Biochemist: A tryptophan on one of the target's helices stands out at this site. The target is a gammaproteobacterial protein containing the N-terminal domain of bacteriophage lambda replication protein O.

Its sequence: MARNRAKTKGRGGTPPFFQLTHRLLDLPAYIQLPHTAKSLLIDMARQYNGHNNGDICVTLKVMKKRGWTSNGTMWRALQALIAADLVMQTRQGGLNKCSLYAFTWLAINECGGKLDIAPTKGPPIPLHMHPSLNK

The starting design, a 75-residue minibinder: QHHNLNLAGLSVDELIRLAQAYLEADELEDASQVLFEAQNTADEMSDKGADEDELRRQYAAIKRANQLLKRKRAQ

Modelled complex:
Amino acid sequence: MARNRAKTKGRGGTPPFFQLTHRLLDLPAYIQLPHTAKSLLIDMARQYNGHNNGDICVTLKVMKKRGWTSNGTMWRALQALIAADLVMQTRQGGLNKCSLYAFTWLAINECGGKLDIAPTKGPPIPLHMHPSLNK
Amino acid sequence: QHHNLNLAGLSVDELIRLAQAYLEADELEDASQVLFEAQNTADEMSDKGADEDELRRQYAAIKRANQLLKRKRAQ
Repeated sequence: MARNRAKTKGRGGTPPFFQLTHRLLDLPAYIQLPHTAKSLLIDMARQYNGHNNGDICVTLKVMKKRGWTSNGTMWRALQALIAADLVMQTRQGGLNKCSLYAFTWLAINECGGKLDIAPTKGPPIPLHMHPSLNK
Repeated sequence: QHHNLNLAGLSVDELIRLAQAYLEADELEDASQVLFEAQNTADEMSDKGADEDELRRQYAAIKRANQLLKRKRAQ
């Protein structure tokens, strides 16, 4: 049945989705993540819409509705993702601005000029070039 | 092991001072955890209508501390 094939963005009644390829899921960096870090990655992915890589927020205010209750646990999960080269910070927070993050295997979008870094045409770290493949 | 910092109940200013102390001691992971807590606590105070001039000062201090943390990690 092909009716559940969805575009990455979702339009015209097809539900949106986030693609987790086998290449991502088989990375040593992904496999070795603590389970809380895998969970945080998925909750971050729920914010991605195809145009906003770099505009992903990781605050307890936002994440409480996803079941996160502890800044310490969330901080450890986020550091694990950054150390794994799967997430990078794209803006430092401030008054009325949360810190923002991007997935490293996706191109960083312009995001309305919010980011502290320039958009990229391709991923900062393509999956086939991921550092964990050479370690 | 995992960081066992007890940050409950600390004000934004107390968290900033603690992060600065950790940065001076080159305890960079502890500083990072404290700064993450400071940012989230400041966000909570902003939602509760805390004084905007105080928040601006606090966020500026958090930003400077994070910049120093980033520079120290790059060494």

Structural biologist: All the structures and binding changes here are computed, not measured. That tryptophan is target W75, and the binder's second helix lies across it and nearby N71. The binder's third helix meets the target loop carrying Q92, G94 and L95. Each round is compared with the best design so far, the reference.

Biochemist: The first round combines S32I, Q33W, Y59R and K63Y. Binder S32 hydrogen-bonds to target W75, Q33 rests against it, Y59 covers G94 and L95, and K63 grazes Q92. Could these edits weaken the interaction?

Structural biologist: Yes, they are predicted to weaken it, so the reference stands. The variant has no reliable placement on the target, and with four edits together, none can be singled out.

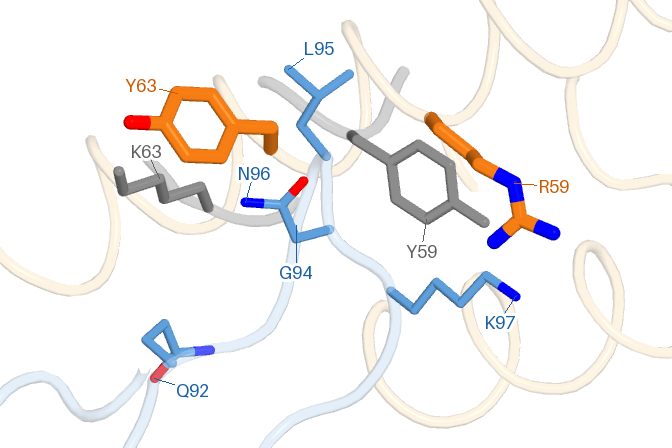
Y59R and K63Y near target Q92, G94 and L95, with old side chains gray, new ones orange and target residues blue. In every panel, a dashed line is a polar contact in that particular model; the description keeps to bonds found in a majority of the models.

Biochemist: Binder N40, in the second helix, leans on target N71. Good or bad for binding: N40Q?

Structural biologist: Good, by a large predicted margin, and it becomes the reference. Q40 hydrogen-bonds to N71 and to the backbone of target V58, while binder F36 gains contact with V58. Glutamine's extra methylene probably brings the amide within reach of partners that asparagine misses.

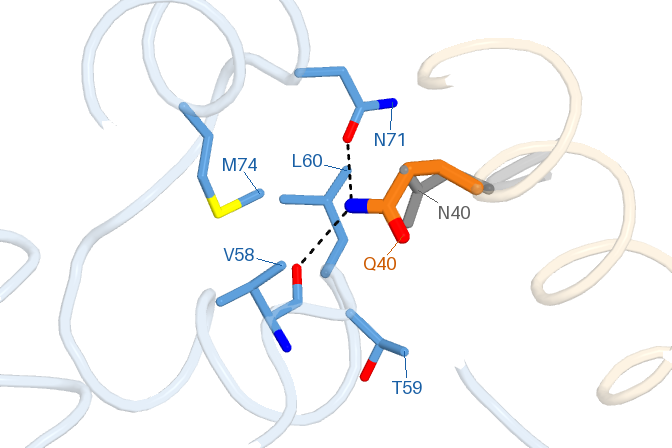
N40Q with target V58, T59, L60, N71 and M74.

Biochemist: H3, in the binder's opening loop, touches target W75 and makes a backbone hydrogen bond with R76. Does the H3E variant retain less affinity than the reference?

Structural biologist: No, it is predicted to retain about the same, and H3 stays. The glutamate makes no lasting contact, which suggests that the histidine's contacts contribute little.

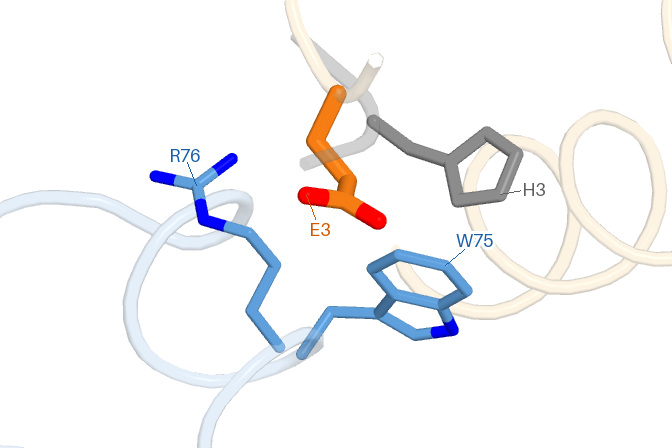
H3E beside target W75 and R76.

Biochemist: Now Q33F, F36M, Q39H and Y59H together. Binder Q33 lies against target W75, and F36 sits among V58, N71, W75 and L78. Q39 hydrogen-bonds to Q92 and touches G93, while Y59 covers G94 and L95. What is the direction of any change?

Structural biologist: Downward: predicted binding deteriorates sharply, and the edits are dropped. No dependable complex emerges. Disturbing both helices' contact surfaces may be too much, but the blame cannot be apportioned.

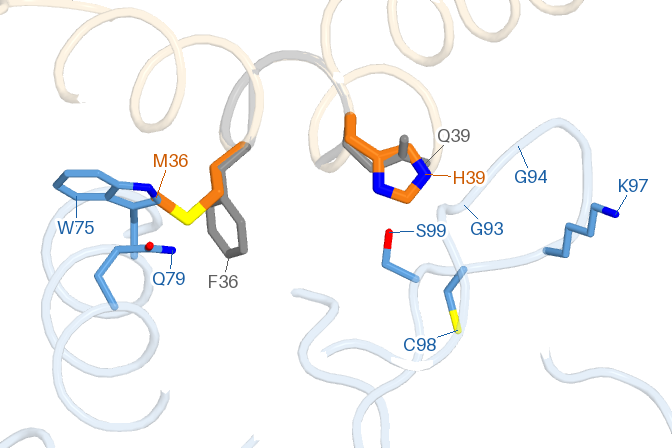
F36M and Q39H, laid onto the earlier design's pose, near target W75, Q79, G93 and S99.

Biochemist: Binder N66, in the third helix, rests against target Q92. Which direction does binding move with N66Q?

Structural biologist: Steeply downward in the prediction, so N66 stays. Q66 still meets Q92. Elsewhere, binder F36 loses target V58, and Q40 gains a hydrogen bond to the backbone of L60. The longer side chain may nudge the binder, but these contacts don't account for so large a loss.

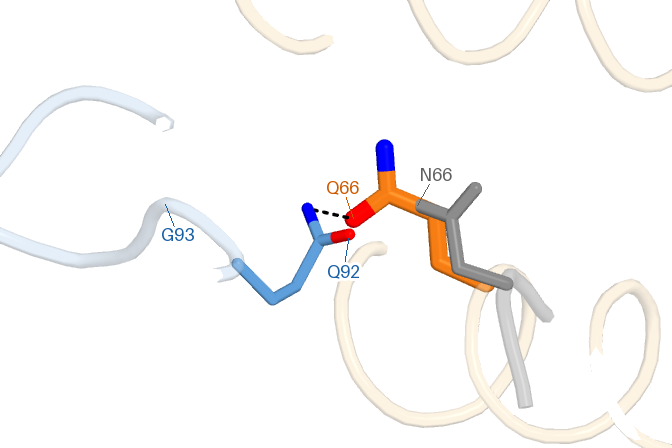
N66Q beside target Q92 and G93.

Biochemist: Back in the second helix, Q39 hydrogen-bonds to target Q92 and touches G93. Describe the change in predicted affinity from Q39E.

Structural biologist: It holds about steady, and the reference is unchanged. E39 bonds to Q92 and to S99, including its backbone. Binder Q40 loses its bond to N71 and gains one to the L60 backbone, and F36 loses V58. The gains and losses may simply cancel.

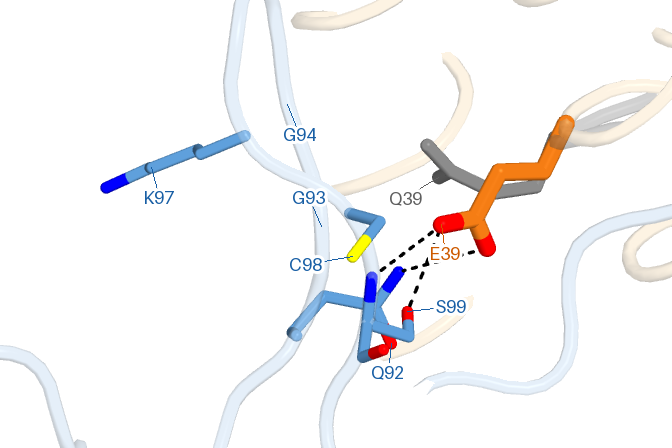
Q39E with target Q92, G93, C98 and S99.

Biochemist: Binder F36 nestles among target V58, N71, W75 and L78. Could F36L weaken the interaction?

Structural biologist: Yes, the predicted weakening is severe, and F36 stays. The variant cannot be placed with confidence. Leucine is hydrophobic too, but smaller and branched, so this hollow probably needs the reach and flat face of a ring.

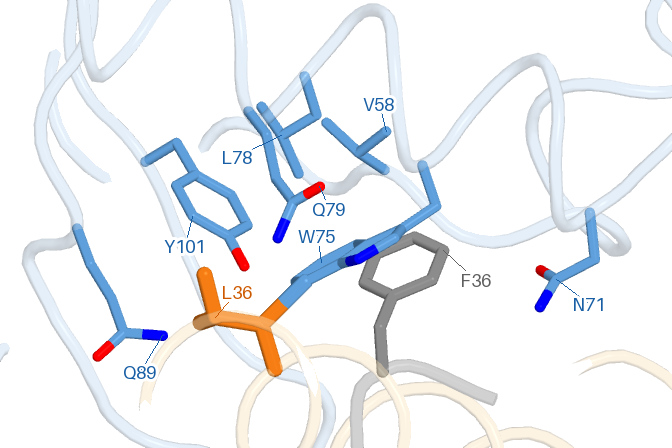
F36L among target V58, N71, W75 and L78.

Biochemist: Y59, in the binder's third helix, lies over target G94 and L95. Good or bad for binding: Y59R alone?

Structural biologist: Very bad, according to the prediction, so it is discarded. Again there is no trustworthy arrangement of the two chains. Glycine's exposed backbone and leucine's hydrocarbon presumably suit a flat ring better than a flexible, charged side chain. This edit may also have contributed to the first round's loss.

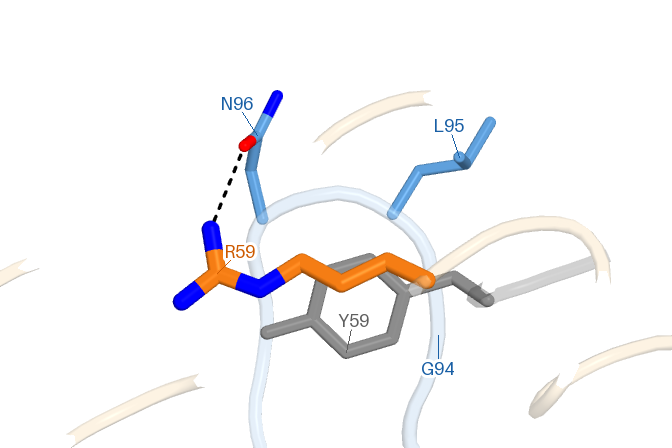
Y59R near target G94, L95 and N96.

Biochemist: Take the same tyrosine over G94 and L95. Does the Y59F variant retain less affinity?

Structural biologist: No, it is predicted to hold more, and it becomes the reference, carrying N40Q along. F59 covers the same residues, so the contacts alone don't explain the gain. Perhaps the hydroxyl is costly to bury here. A preference for a nonpolar ring would also fit the losses with arginine and with the combination containing histidine.

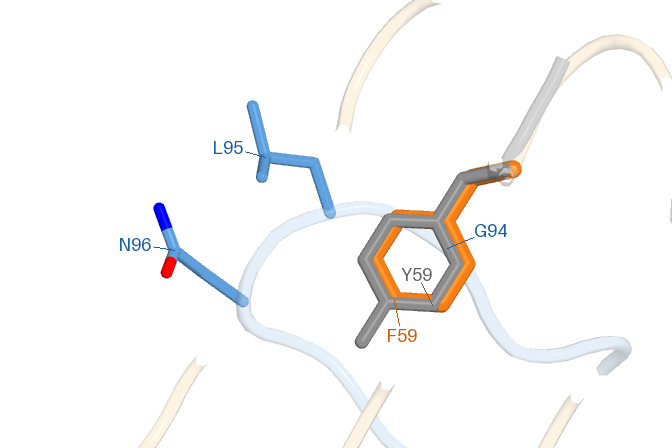
Y59F near target G94, L95 and N96.

Biochemist: Binder R56, a helical turn earlier, also lies against target L95. For R56E, is there any change in direction?

Structural biologist: No real change is predicted, and R56 stays. E56 only brushes L95, and binder E52 loses its contact with that leucine. Since reversing the charge is tolerated, this position is probably peripheral.

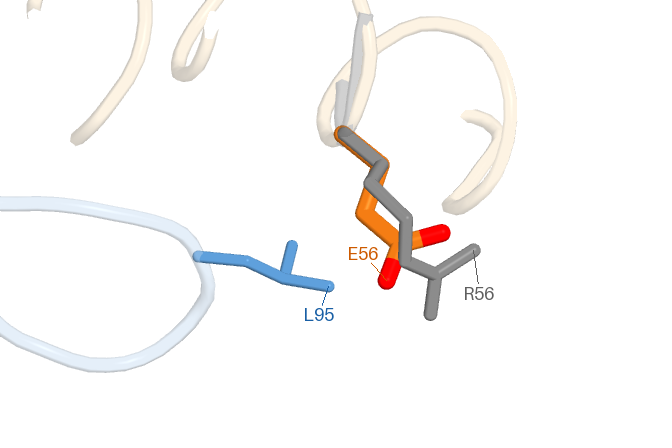
R56E beside target L95.

Biochemist: N4, in the binder's opening loop, hydrogen-bonds to target R76. Which way does binding move with N4D?

Structural biologist: Nowhere; the prediction stays essentially flat, so the edit is not adopted. D4 forms a salt bridge with R76, while binder H3 loses its backbone bond there. An exposed ion pair competes with water and may add little over the bonds it replaces.

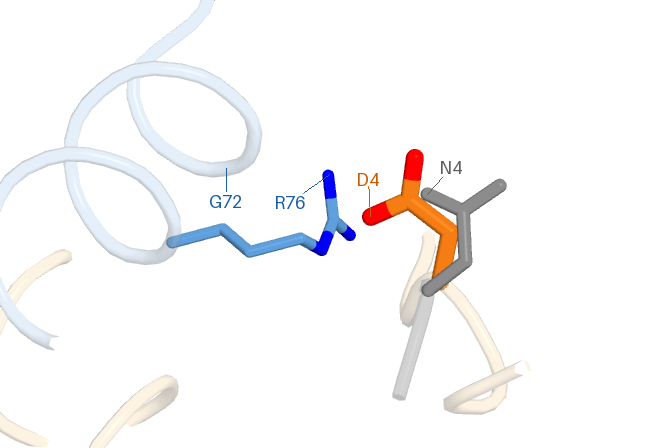
N4D with target G72 and R76.

Biochemist: Binder D30, in the second helix, has no persistent contact with the target. What happens to predicted affinity with D30N?

Structural biologist: It holds steady, and the reference stands. N30 makes no lasting contact either, so the charge here seems to matter little.

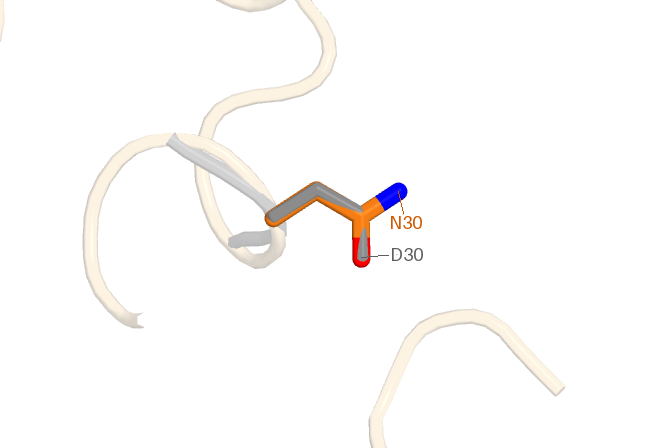
D30N, with no target residue close enough to be drawn.

Biochemist: Farther along that helix, S46 hydrogen-bonds to target N96. Could S46A weaken the interaction?

Structural biologist: Yes, a weakening is predicted, and S46 stays. Alanine only skims N96, although binder F36 picks up target M74. The likely cost is the lost hydroxyl, since a methyl group cannot hydrogen-bond to the asparagine.

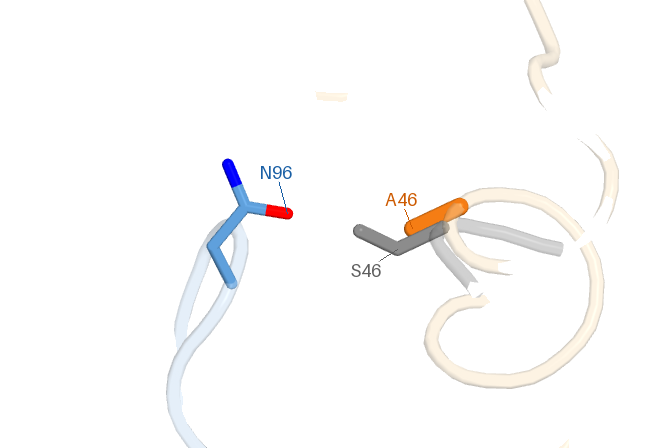
S46A beside target N96.

Biochemist: Its neighbor on the binder, D47, forms a salt bridge with target K61. Good or bad for binding: D47E?

Structural biologist: Neither, in the prediction, so D47 remains. E47 keeps the salt bridge and also lies against the lysine. K61 is long and flexible, and can probably accommodate either acid.

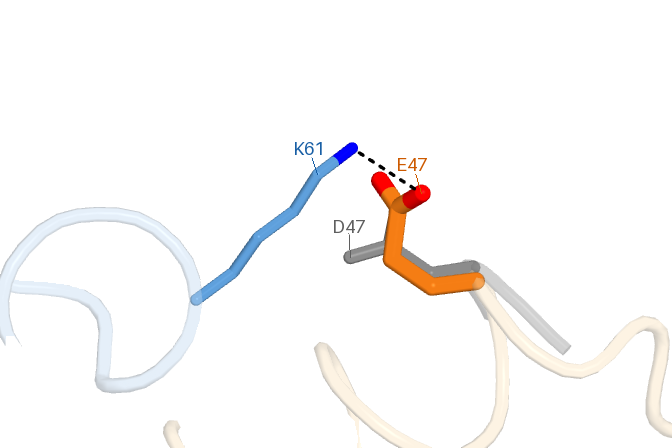
D47E beside target K61.

Biochemist: N66Q comes up again, now with F59 in the reference. Binder N66 rests against target Q92. Does this variant retain less affinity?

Structural biologist: Yes, far less is predicted, and it is set aside again. Q66 still touches Q92, but binder Q39 loses its hydrogen bond to that residue. F36 gives up target V58 and L78 for M74, and Q40 gains the L60 backbone. This suggests that extra length at 66 unseats the second helix, though the mechanism remains uncertain.

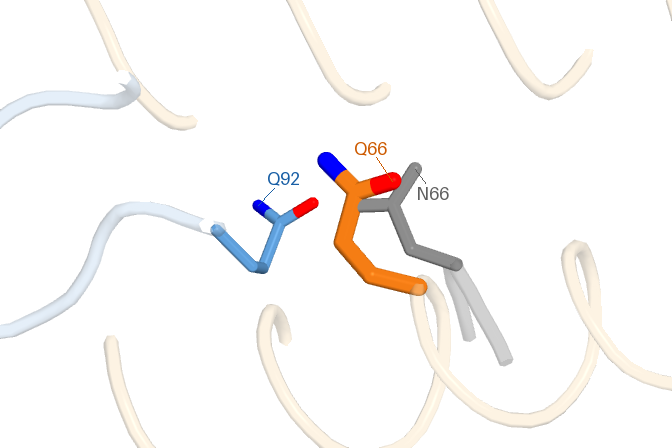
N66Q beside target Q92.

Biochemist: H3E also returns on this reference, where binder H3 touches target W75 and makes a backbone bond with R76. What is the direction of any change?

Structural biologist: There is essentially none in the prediction, and H3 stays. E3 just grazes R76. As before, the binder's opening loop appears to contribute little.

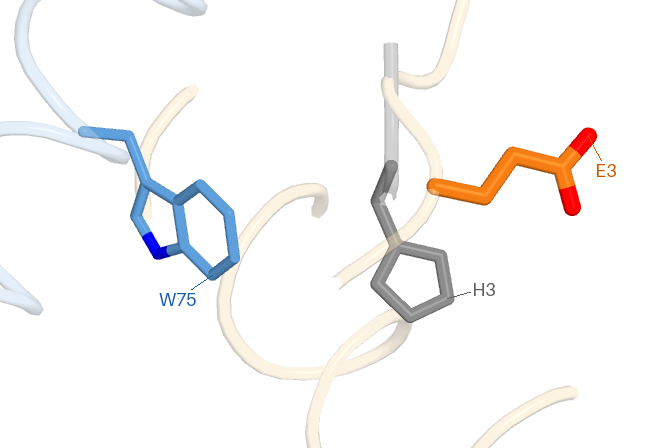
H3E near target W75.

Biochemist: Now N4D, D30N, V34A and S46N together. Binder N4 hydrogen-bonds to target R76 and S46 to N96, while D30 and V34 make no lasting contact. Which direction does binding move?

Structural biologist: Upward in the prediction, making this the reference. N46 hydrogen-bonds to both the side chain and the backbone of N96. D4 only brushes R76, and N30 and A34 stay clear of the target. The backbone bonds linking binder H3 to R76 and S32 to W75 disappear. N4D and D30N are each neutral alone, and alanine at 46 is unfavorable, so S46N is a plausible contributor. But neither it nor V34A is tested alone, so the gain belongs to the combination.

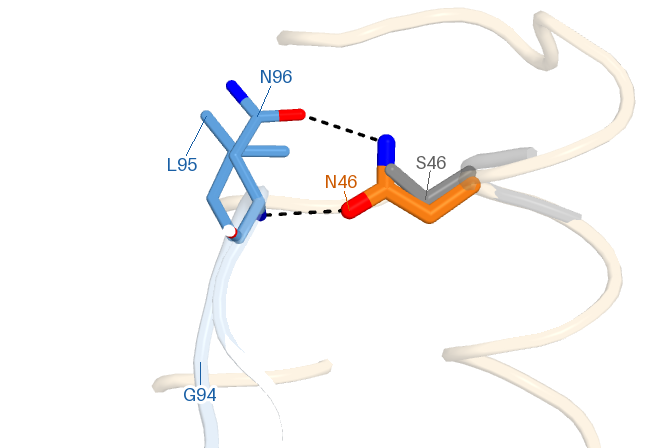
S46N near target G94, L95 and N96.

Biochemist: Which design is best overall?

Structural biologist: That one, carrying N4D, D30N, V34A, N40Q, S46N and Y59F. Its modelled interface is confident, and it is predicted to bind far better than the starting design.

Its sequence: QHHDLNLAGLSVDELIRLAQAYLEADELENASQALFEAQQTADEMNDKGADEDELRRQFAAIKRANQLLKRKRAQ

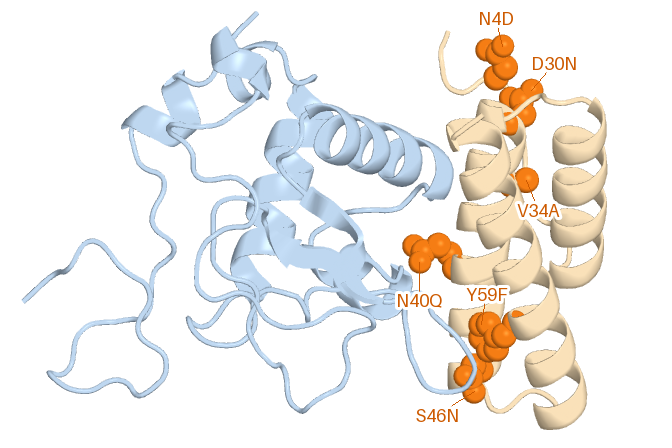
The whole final complex, with the target pale blue, the binder pale orange and side chains that differ from the start as orange spheres.

Biochemist: So what does this target want from a binder?

Structural biologist: The predictions favor two nonpolar rings with well-placed polar groups around them. Binder F36 fills the hollow formed by target V58, N71, M74, W75 and L78. F59 covers G94 and L95, with L55 and R56 alongside. Position 40 favors glutamine, long enough to bond to both N71 and the V58 backbone. Position 46 favors a side chain that can hydrogen-bond to N96, asparagine in the best design.

Around these, binder S32 and Q33 meet target W75, E37 bonds to N71, and Q39 and K63 meet Q92, though their individual importance is not established. The edits tried singly at 3, 4, 30, 39, 47 and 56 leave predicted binding about the same, so an added salt bridge or hydrogen bond is no guarantee of a gain.

The predictions argue against swapping the ring at 36 for leucine, putting arginine at 59, or removing the polar group at 46. They also argue against lengthening N66, even though the same asparagine-to-glutamine edit is so favorable at 40.